The target is a blue (type 1) copper domain-containing protein from Nitrososphaerota.

Target sequence: MEEAPMEEAPMEEAPMEPETVEVSIPKGTSTPGCEANEKCFIPSTVTTSVGSTVIWTNDDSAAHTVTSGTAVNGPDGVFDSSILMSGKTFEHTFDEAGSYDYFCVVHPWMTGKVIVV

Starting nanobody binder, numbered sequentially rather than by an antibody scheme: QVQLVESGGGLVQAGGSLRLSCAASGATSSLFLITWFRQAPGKEREFVAAVWWKTGVTTYLPSVKGRFTISRDNAKNTVYLQMSSLKPEDTAVYYCGGFGRLGLSSPREKMYWGQGTQVTVSS

Here is the predicted structure of the unmutated complex.
């Protein structure tokens, strides 16, 4: 009575299916404070797969932007919602793996990140 | 640690041009970007344009793109907003804002504000 040895193959990184991920810009983010707890964009870090679409909704009353890059270096040209009015949405489909910082140009303390695997 | 002073506002006819200046002084090397905002009576403050101090990259409110140009003169620590094809709806107090570190080595960041300069566009 012996179990056959289980063959272990190296685990290949399984491709994730493309998905749609929602991010909120919540009320009250036009004044500083949300950055202390990474709550200016909710969720502040999204991890998703190549081919996925992220949809930002401005749930605040103030206008915002979703602009790839950092406040230190500025927009990097990967995506930019421009002025996103209250209640409006912006979406971007990520076709390449990588780490994508973004921020609000109007309120530069507001930052987020999308990690695409 | 940074002071921002706007100038160049005034009264201008529709279709005219005006150049605003934002002079930065103090610890200006801590600034990442300079932003122009405007506020019309009874309205919320509205983003107009920004320029990054280090790179010169610019961004604009869509309704002013093609009419307004933001630029910098690093030798004078001054940012300009060149406004052309002005319309009555451009009438507002224009504010210069700056975002940067509280000090060169500080992890803390701060938004700095100027006093504002009035732009009035007559029809």
């Amino acid at each position: 009575m012996e179990e056959a040895p289980m063959e272990e193959a190296p685990m290949e990184e399984a491709p994730m299916e493309p998905e749609t991920v929602e991010v909120s810009i919540p009320k009250g983010t036009s004044t500083p404070g949300c950055e202390a707890n990474e709550k200016c964009f909710i969720p502040s870090t999204v991890t998703t797969s190549v081919g996925s679409t992220v949809i930002w909704t401005n749930d605040d009353s103030a206008a915002h932007t979703v602009t790839s890059g950092t406040a230190v270096n500025g927009p990097d040209g990967v995506f930019d919602s421009s002025i996103l009015m209250s209640g409006k949405t912006f979406e971007h489909t990520f076709d390449e793996a990588g780490s994508y910082d973004y921020f609000c140009v109007v309120h530069p303390w507001m930052t987020g990140k999308v990690i695409v695997v | 640690q940074v002071q921002l002073v706007e100038s160049g506002g005034g009264l201008v006819q529709a279709g005219g041009s005006l150049r605003l200046s934002c002079a930065a002084s103090g610890a200006t090397s801590s600034l990442f970007l300079i932003t122009w905002f405007r506020q019309a009576p009874g309205k919320e403050r509205e983003f107009v344009a920004a320029v990054w101090w280090k790179t010169g990259v610019t961004t604009y409110l869509p309704s002013v793109k093609g009419r307004f140009t933001i630029s910098r003169d690093n030798a004078k620590n001054t940012v300009y907003l060149q406004m052309s094809s002005l319309k009555p709806e451009d009438t507002a107090v224009y504010y210069c804002g700056g975002f940067g570190r509280l000090g060169l080595s500080s992890p803390r960041e701060k938004m700095y504000w100027g006093q504002g300069t009035q732009v009035t566009v007559s029809s």

All structures and binding outcomes here are computational predictions, and none has been measured.

## Variant 1: positions 32, 33 and 109

The binder takes three substitutions: phenylalanine 32 to valine and leucine 33 to lysine in CDR1, and glutamate 109 to tyrosine in CDR3. Phe32 rests against target Ala71 and Val72, Leu33 grazes target Val105 and Pro108, and Glu109 makes no lasting contact.

Computed against the running best, here the starting design, the combination is strongly negative for binding and is dropped. No reliable bound structure emerges. Losing an aromatic ring or placing a charge beside nonpolar target residues could be responsible, but the effects cannot be separated.

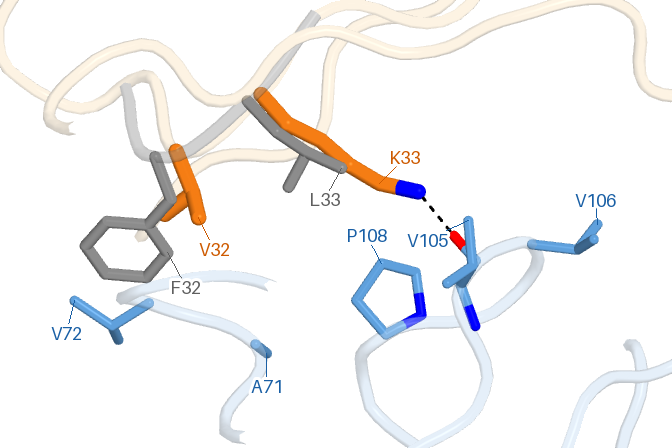
Leucine 33 to lysine and phenylalanine 32 to valine, with old side chains gray, new ones orange, and target Ala71, Val72, Val105, Val106 and Pro108 blue. Throughout, dashed lines are the polar contacts of just the one model drawn; some don't hold up in repeat predictions, and the text doesn't count them.

## Variant 2: serine at 52

The substitution is tryptophan 52 to serine, in CDR2. The binder's Trp52 hydrogen-bonds to the backbone of target Ala71 and lies against target Asn73, Gly74, Pro75, Phe103 and Val105.

Assessed with serine, the binder is predicted to fall far short of the running best, so Trp52 stays. The variant cannot be placed on the target with confidence. Serine is probably too short to reach the backbone partner or cover the surface under the indole ring.

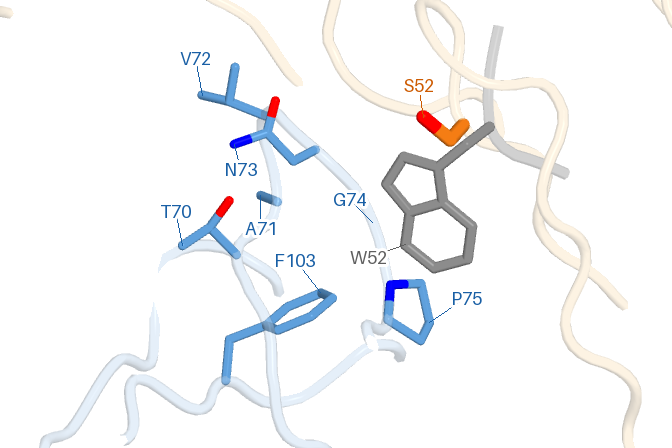
Tryptophan 52 to serine, beside target Thr70 through Pro75 and Phe103.

## Variant 3: leucine at 52

Tryptophan 52 to leucine puts a branched hydrocarbon where the binder's indole spans the target's Ala71 to Pro75 loop, Phe103 and Val105.

The model says this greatly weakens the interface, and leucine is not kept. No dependable binding arrangement is found. Hydrophobicity alone seems insufficient, since leucine has neither the broad flat face nor the side-chain hydrogen-bond donor of tryptophan.

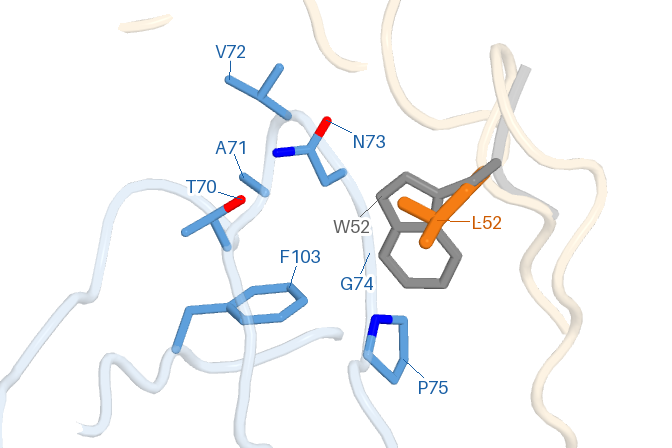
Tryptophan 52 to leucine, overlaid on the earlier design's pose, with target Thr70 through Pro75 and Phe103.

## Variant 4: positions 50, 52 and 99

This variant combines alanine 50 to tryptophan and tryptophan 52 to valine in CDR2 with phenylalanine 99 to tryptophan in CDR3. Ala50 brushes target Val105, Trp52 holds the target loop around Gly74, and Phe99 sits against target Pro108 and Trp109.

The computed effect on binding is strongly negative, and the running best is unchanged. There is no trustworthy complex to inspect. Removing Trp52 may be explanation enough, and tryptophans at the other two positions do not rescue this combination.

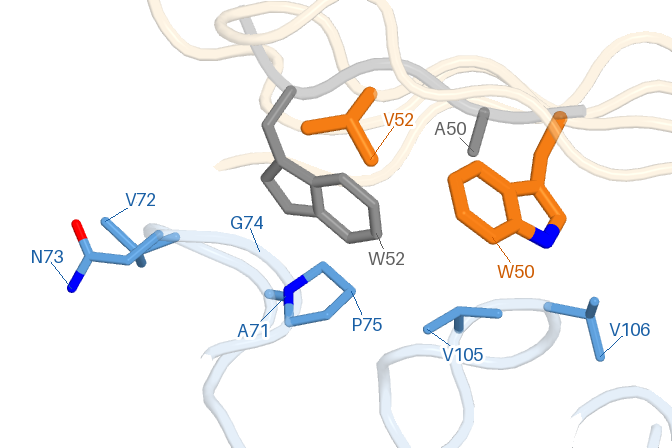
Tryptophan 52 to valine and alanine 50 to tryptophan, with target Ala71 through Pro75, Val105 and Val106.

## Variant 5: tyrosine at 110

Lysine 110 to tyrosine changes a CDR3 residue that has no consistent contact with the target.

On assessment, the binder is predicted to outperform the running best and takes its place, carrying Tyr110 forward. The tyrosine has no regular target partner either, so the contacts do not explain the gain.

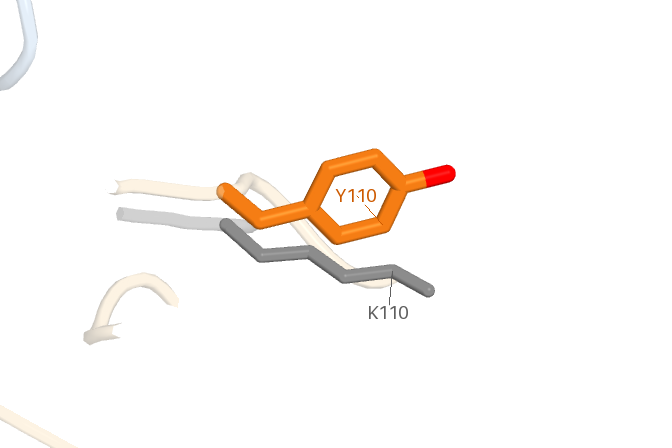
Lysine 110 to tyrosine, with no target residue near enough to draw.

## Variant 6: isoleucine at 52

The substitution is tryptophan 52 to isoleucine. In the running best, Trp52 hydrogen-bonds to the target's Ala71 backbone and meets target Gly74, Pro75, Phe103 and Val105.

According to the model, the interface becomes much weaker, and Trp52 is retained. The variant has no convincing placement on the target. Like leucine, isoleucine is nonpolar but probably cannot replace the indole's reach and hydrogen bond.

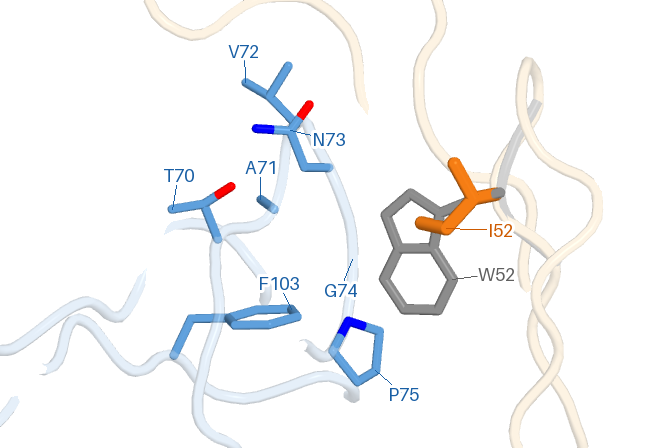
Tryptophan 52 to isoleucine, overlaid on the earlier design's pose, with target Thr70 through Pro75 and Phe103.

## Variant 7: positions 32 and 111

Phenylalanine 32 to tyrosine in CDR1 comes with methionine 111 to tyrosine in CDR3. Phe32 contacts target Ala71 and Val72, while Met111 leans on target Trp109.

Computed against the running best, the pair is positive for binding, and both substitutions are carried forward. The binder's Tyr32 keeps the same partners, while Tyr111 reaches target Pro108 as well as Trp109. Aromatic rings often sit well against proline and tryptophan, so broader coverage is a plausible reason, although neither substitution is tested alone.

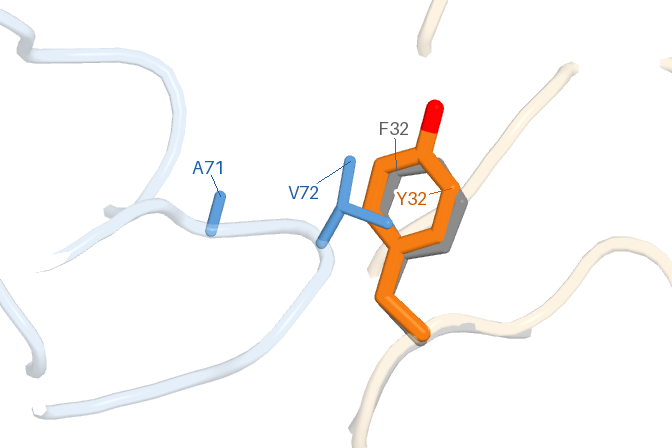
Phenylalanine 32 to tyrosine, beside target Ala71 and Val72.

## Variant 8: positions 57 and 100

The substitutions are valine 57 to threonine in CDR2 and glycine 100 to threonine in CDR3. Val57 only skims target Pro75, and Gly100 has no stable target contact.

Assessed with both, the binder is predicted to underperform the running best, and the pair is set aside. Neither position changes its contacts, but elsewhere binder Trp52 loses target Asn73, binder Phe99 loses target Ala71, and binder Tyr111 loses target Pro108. Glycine allows backbone shapes that threonine resists, so a shift in CDR3 is one possible cause.

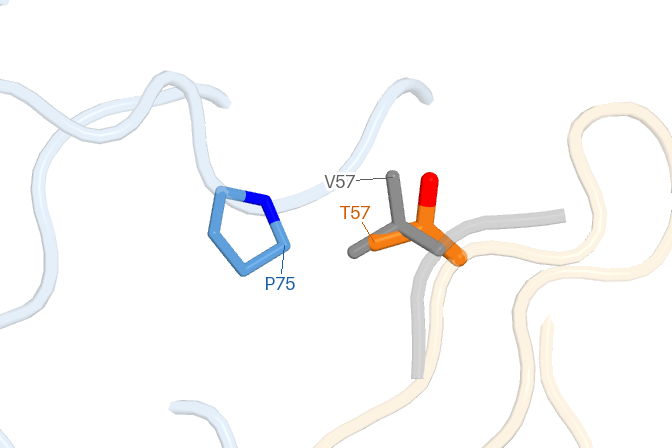
Valine 57 to threonine, beside target Pro75.

## Variant 9: asparagine at 52

Tryptophan 52 to asparagine puts a small amide in place of the binder ring that bonds to the target's Ala71 backbone and covers target Asn73 through Pro75, Phe103 and Val105.

The model says the interface is severely weakened, so the running best stands. No credible bound structure is obtained. Asparagine can donate a hydrogen bond, which suggests that a donor is not enough without the size and shape of the indole.

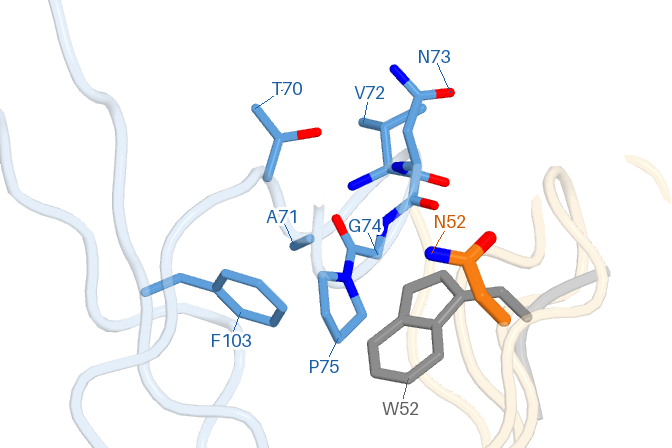
Tryptophan 52 to asparagine, overlaid on the earlier design's pose, with target Thr70 through Pro75 and Phe103.

## Variant 10: positions 33, 57 and 103

Each CDR takes a substitution: leucine 33 to serine, valine 57 to threonine and glycine 103 to aspartate. In the running best, Leu33 rests on target Pro108, Val57 lightly touches target Pro75, and Gly103 has no persistent target partner.

The computed outcome is positive for binding, and this variant becomes the running best. Binder Thr57 now sits more fully against target Pro75, while Ser33 and Asp103 make no lasting contact. The closer fit may help, but Thr57 also appears in the poorer variant 8, so the gain can be assigned only to the combination.

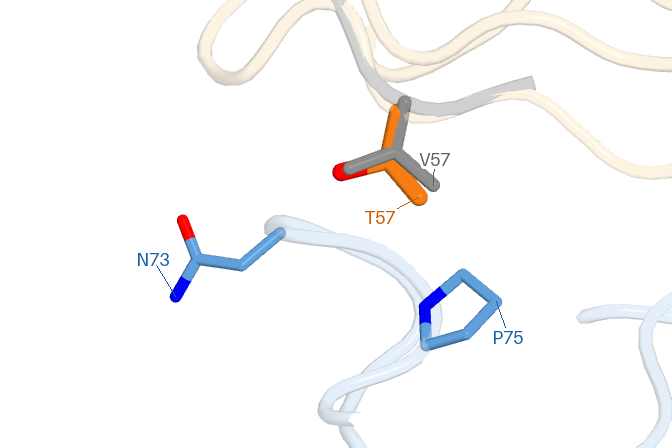
Valine 57 to threonine, with target Asn73 and Pro75.

## Variant 11: positions 32 and 33

Tyrosine 32 to leucine and serine 33 to arginine alter neighbors in CDR1. Tyr32 covers target Ala71 and Val72, whereas Ser33 has no regular target contact.

Assessed together, they leave the binder predicted to perform far below the running best, and neither is kept. Arg33 gains a hydrogen bond to the target's Val105 backbone and touches target Pro108, but Leu32 retains only target Val72. Binder Thr55 also loses its contact and backbone hydrogen bond with target Asn73, and binder Phe99 loses target Trp109. The new hydrogen bond apparently cannot repay these losses across the interface.

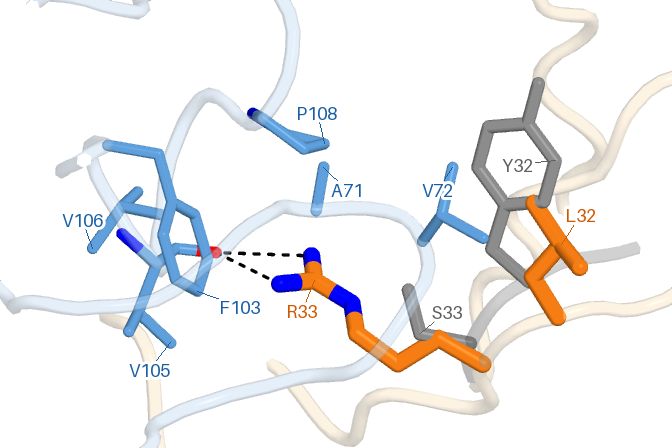
Tyrosine 32 to leucine and serine 33 to arginine, with target Ala71, Val72, Phe103, Val105, Val106 and Pro108.

## Variant 12: positions 101 and 106

Arginine 101 to aspartate and serine 106 to glutamate make CDR3 more acidic. Neither original residue consistently touches the target.

The model says interface strength is about unchanged, and the pair is not adopted. Neither new residue engages the target. Elsewhere, binder Tyr110 gains contact with target Pro32 and Glu35, hydrogen-bonding to the latter, while binder Phe37 loses target Val106. These changes may offset each other.

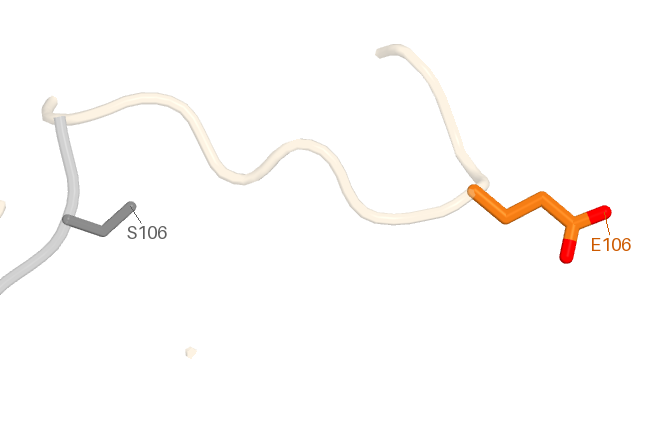
Serine 106 to glutamate, with the old binder overlaid on the new pose and no target residue near enough to draw.

## Variant 13: positions 32 and 99

Tyrosine 32 to leucine is paired with phenylalanine 99 to glutamine. Binder Tyr32 lies against target Ala71 and Val72, and binder Phe99 bridges target Ala71, Pro108 and Trp109.

Computed against the running best, the result is strongly negative for binding, so both rings stay. Leu32 holds only target Val72, and Gln99 only target Pro108. Reduced nonpolar coverage is the likely cause, though each substitution's share is unknown.

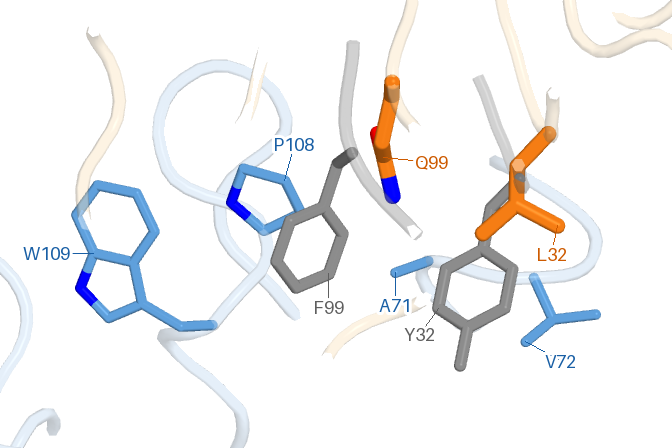
Phenylalanine 99 to glutamine and tyrosine 32 to leucine, with target Ala71, Val72, Pro108 and Trp109.

## Variant 14: glutamate at 102

Leucine 102 to glutamate introduces a charge at a CDR3 position without a steady target partner.

Assessed with glutamate, the binder is expected to perform like the running best, which keeps Leu102. Glu102 also stays out of the interface, which probably explains why such different chemistry is tolerated.

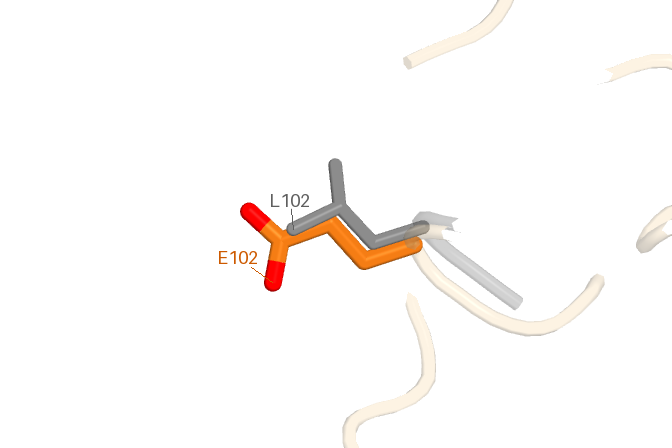
Leucine 102 to glutamate, with no target residue near enough to draw.

## Variant 15: proline at 57

Threonine 57 to proline replaces a CDR2 residue that rests against target Pro75.

The model says the interface remains about as strong, and Thr57 stays. Binder Pro57 makes only glancing contact with target Asn73 and Pro75, suggesting that a close fit at this position is not essential.

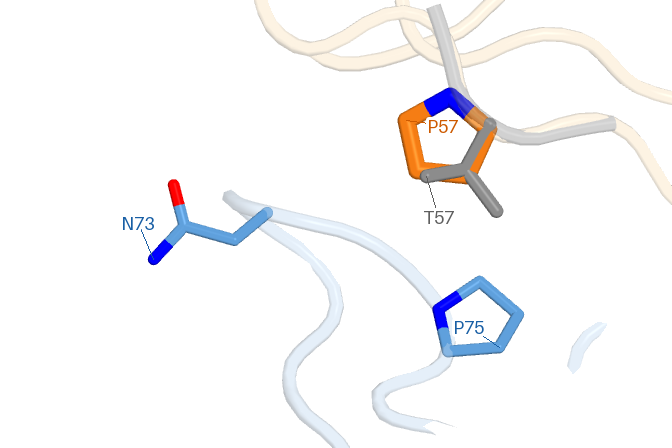
Threonine 57 to proline, beside target Asn73 and Pro75.

## Variant 16: asparagine at 99

Phenylalanine 99 to asparagine replaces the CDR3 ring that touches target Ala71, Pro108 and Trp109.

The computed outcome is strongly negative for binding, and Phe99 is retained. Asn99 keeps only target Pro108. This substitution isolates position 99, and the likely reason is that a short polar side chain cannot span the nonpolar surfaces of both target loops.

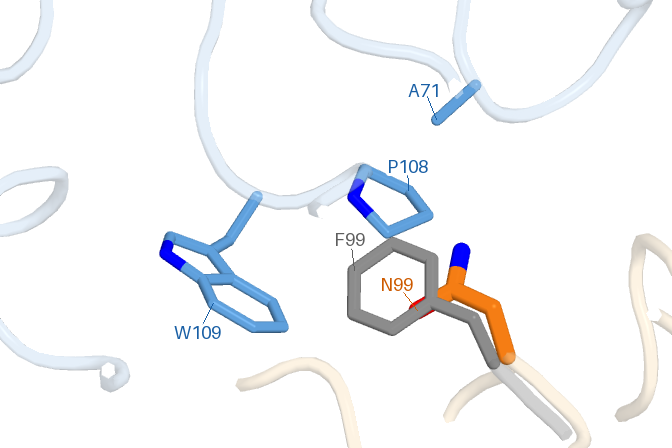
Phenylalanine 99 to asparagine, with target Ala71, Pro108 and Trp109.

## The resulting design

The overall best is variant 10, predicted to bind far better than the starting design and modelled with a confident interface. It carries phenylalanine 32 to tyrosine, leucine 33 to serine, valine 57 to threonine, glycine 103 to aspartate, lysine 110 to tyrosine and methionine 111 to tyrosine.

Final sequence: QVQLVESGGGLVQAGGSLRLSCAASGATSSLYSITWFRQAPGKEREFVAAVWWKTGTTTYLPSVKGRFTISRDNAKNTVYLQMSSLKPEDTAVYYCGGFGRLDLSSPREYYYWGQGTQVTVSS

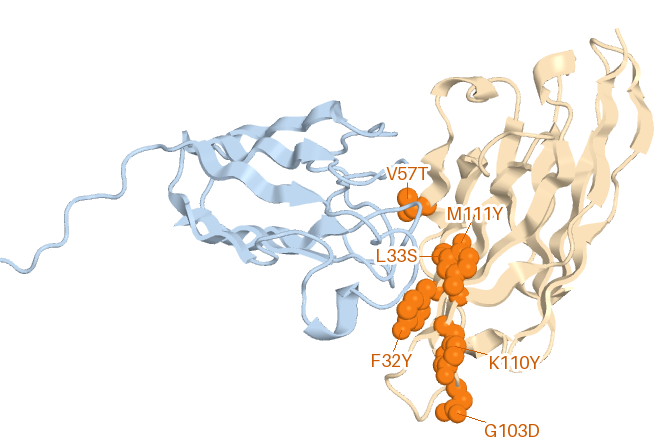
The whole final complex, with the target pale blue, the binder pale orange and side chains that differ from the start as orange spheres.

## What this target wants from a binder

The predictions favor aromatic side chains laid over two largely nonpolar target loops, Ala71 to Pro75 and Val105 to Trp109. The clearest requirements in the binder are Trp52, which combines broad coverage with a hydrogen bond to the target backbone, and Phe99, which bridges the loops. Binder Tyr32 over target Ala71 and Val72, and Tyr111 over target Pro108 and Trp109, are favored as a pair. Binder Tyr110 is favored too, for reasons the contacts do not reveal.

Around this core, the modelled binder uses nonpolar framework residues: Phe37 on target Val106, Phe47 on target Val105 and Val106, and Leu61 on target Ile83. Its Thr55 hydrogen-bonds to the target's Asn73 backbone. None of these supporting positions is tested by substitution. Binder Ser33, Thr57 and Asp103 are favored as a group, while proline at 57 and acidic residues at 101, 102 and 106 are tolerated without clear gain.

The predictions argue against smaller side chains at binder position 52, whether polar or hydrophobic, and against polar amides at 99. With less certainty, because they appear only in combinations, they also disfavor aliphatic residues at 32, long positively charged residues at 33 and threonine in place of Gly100.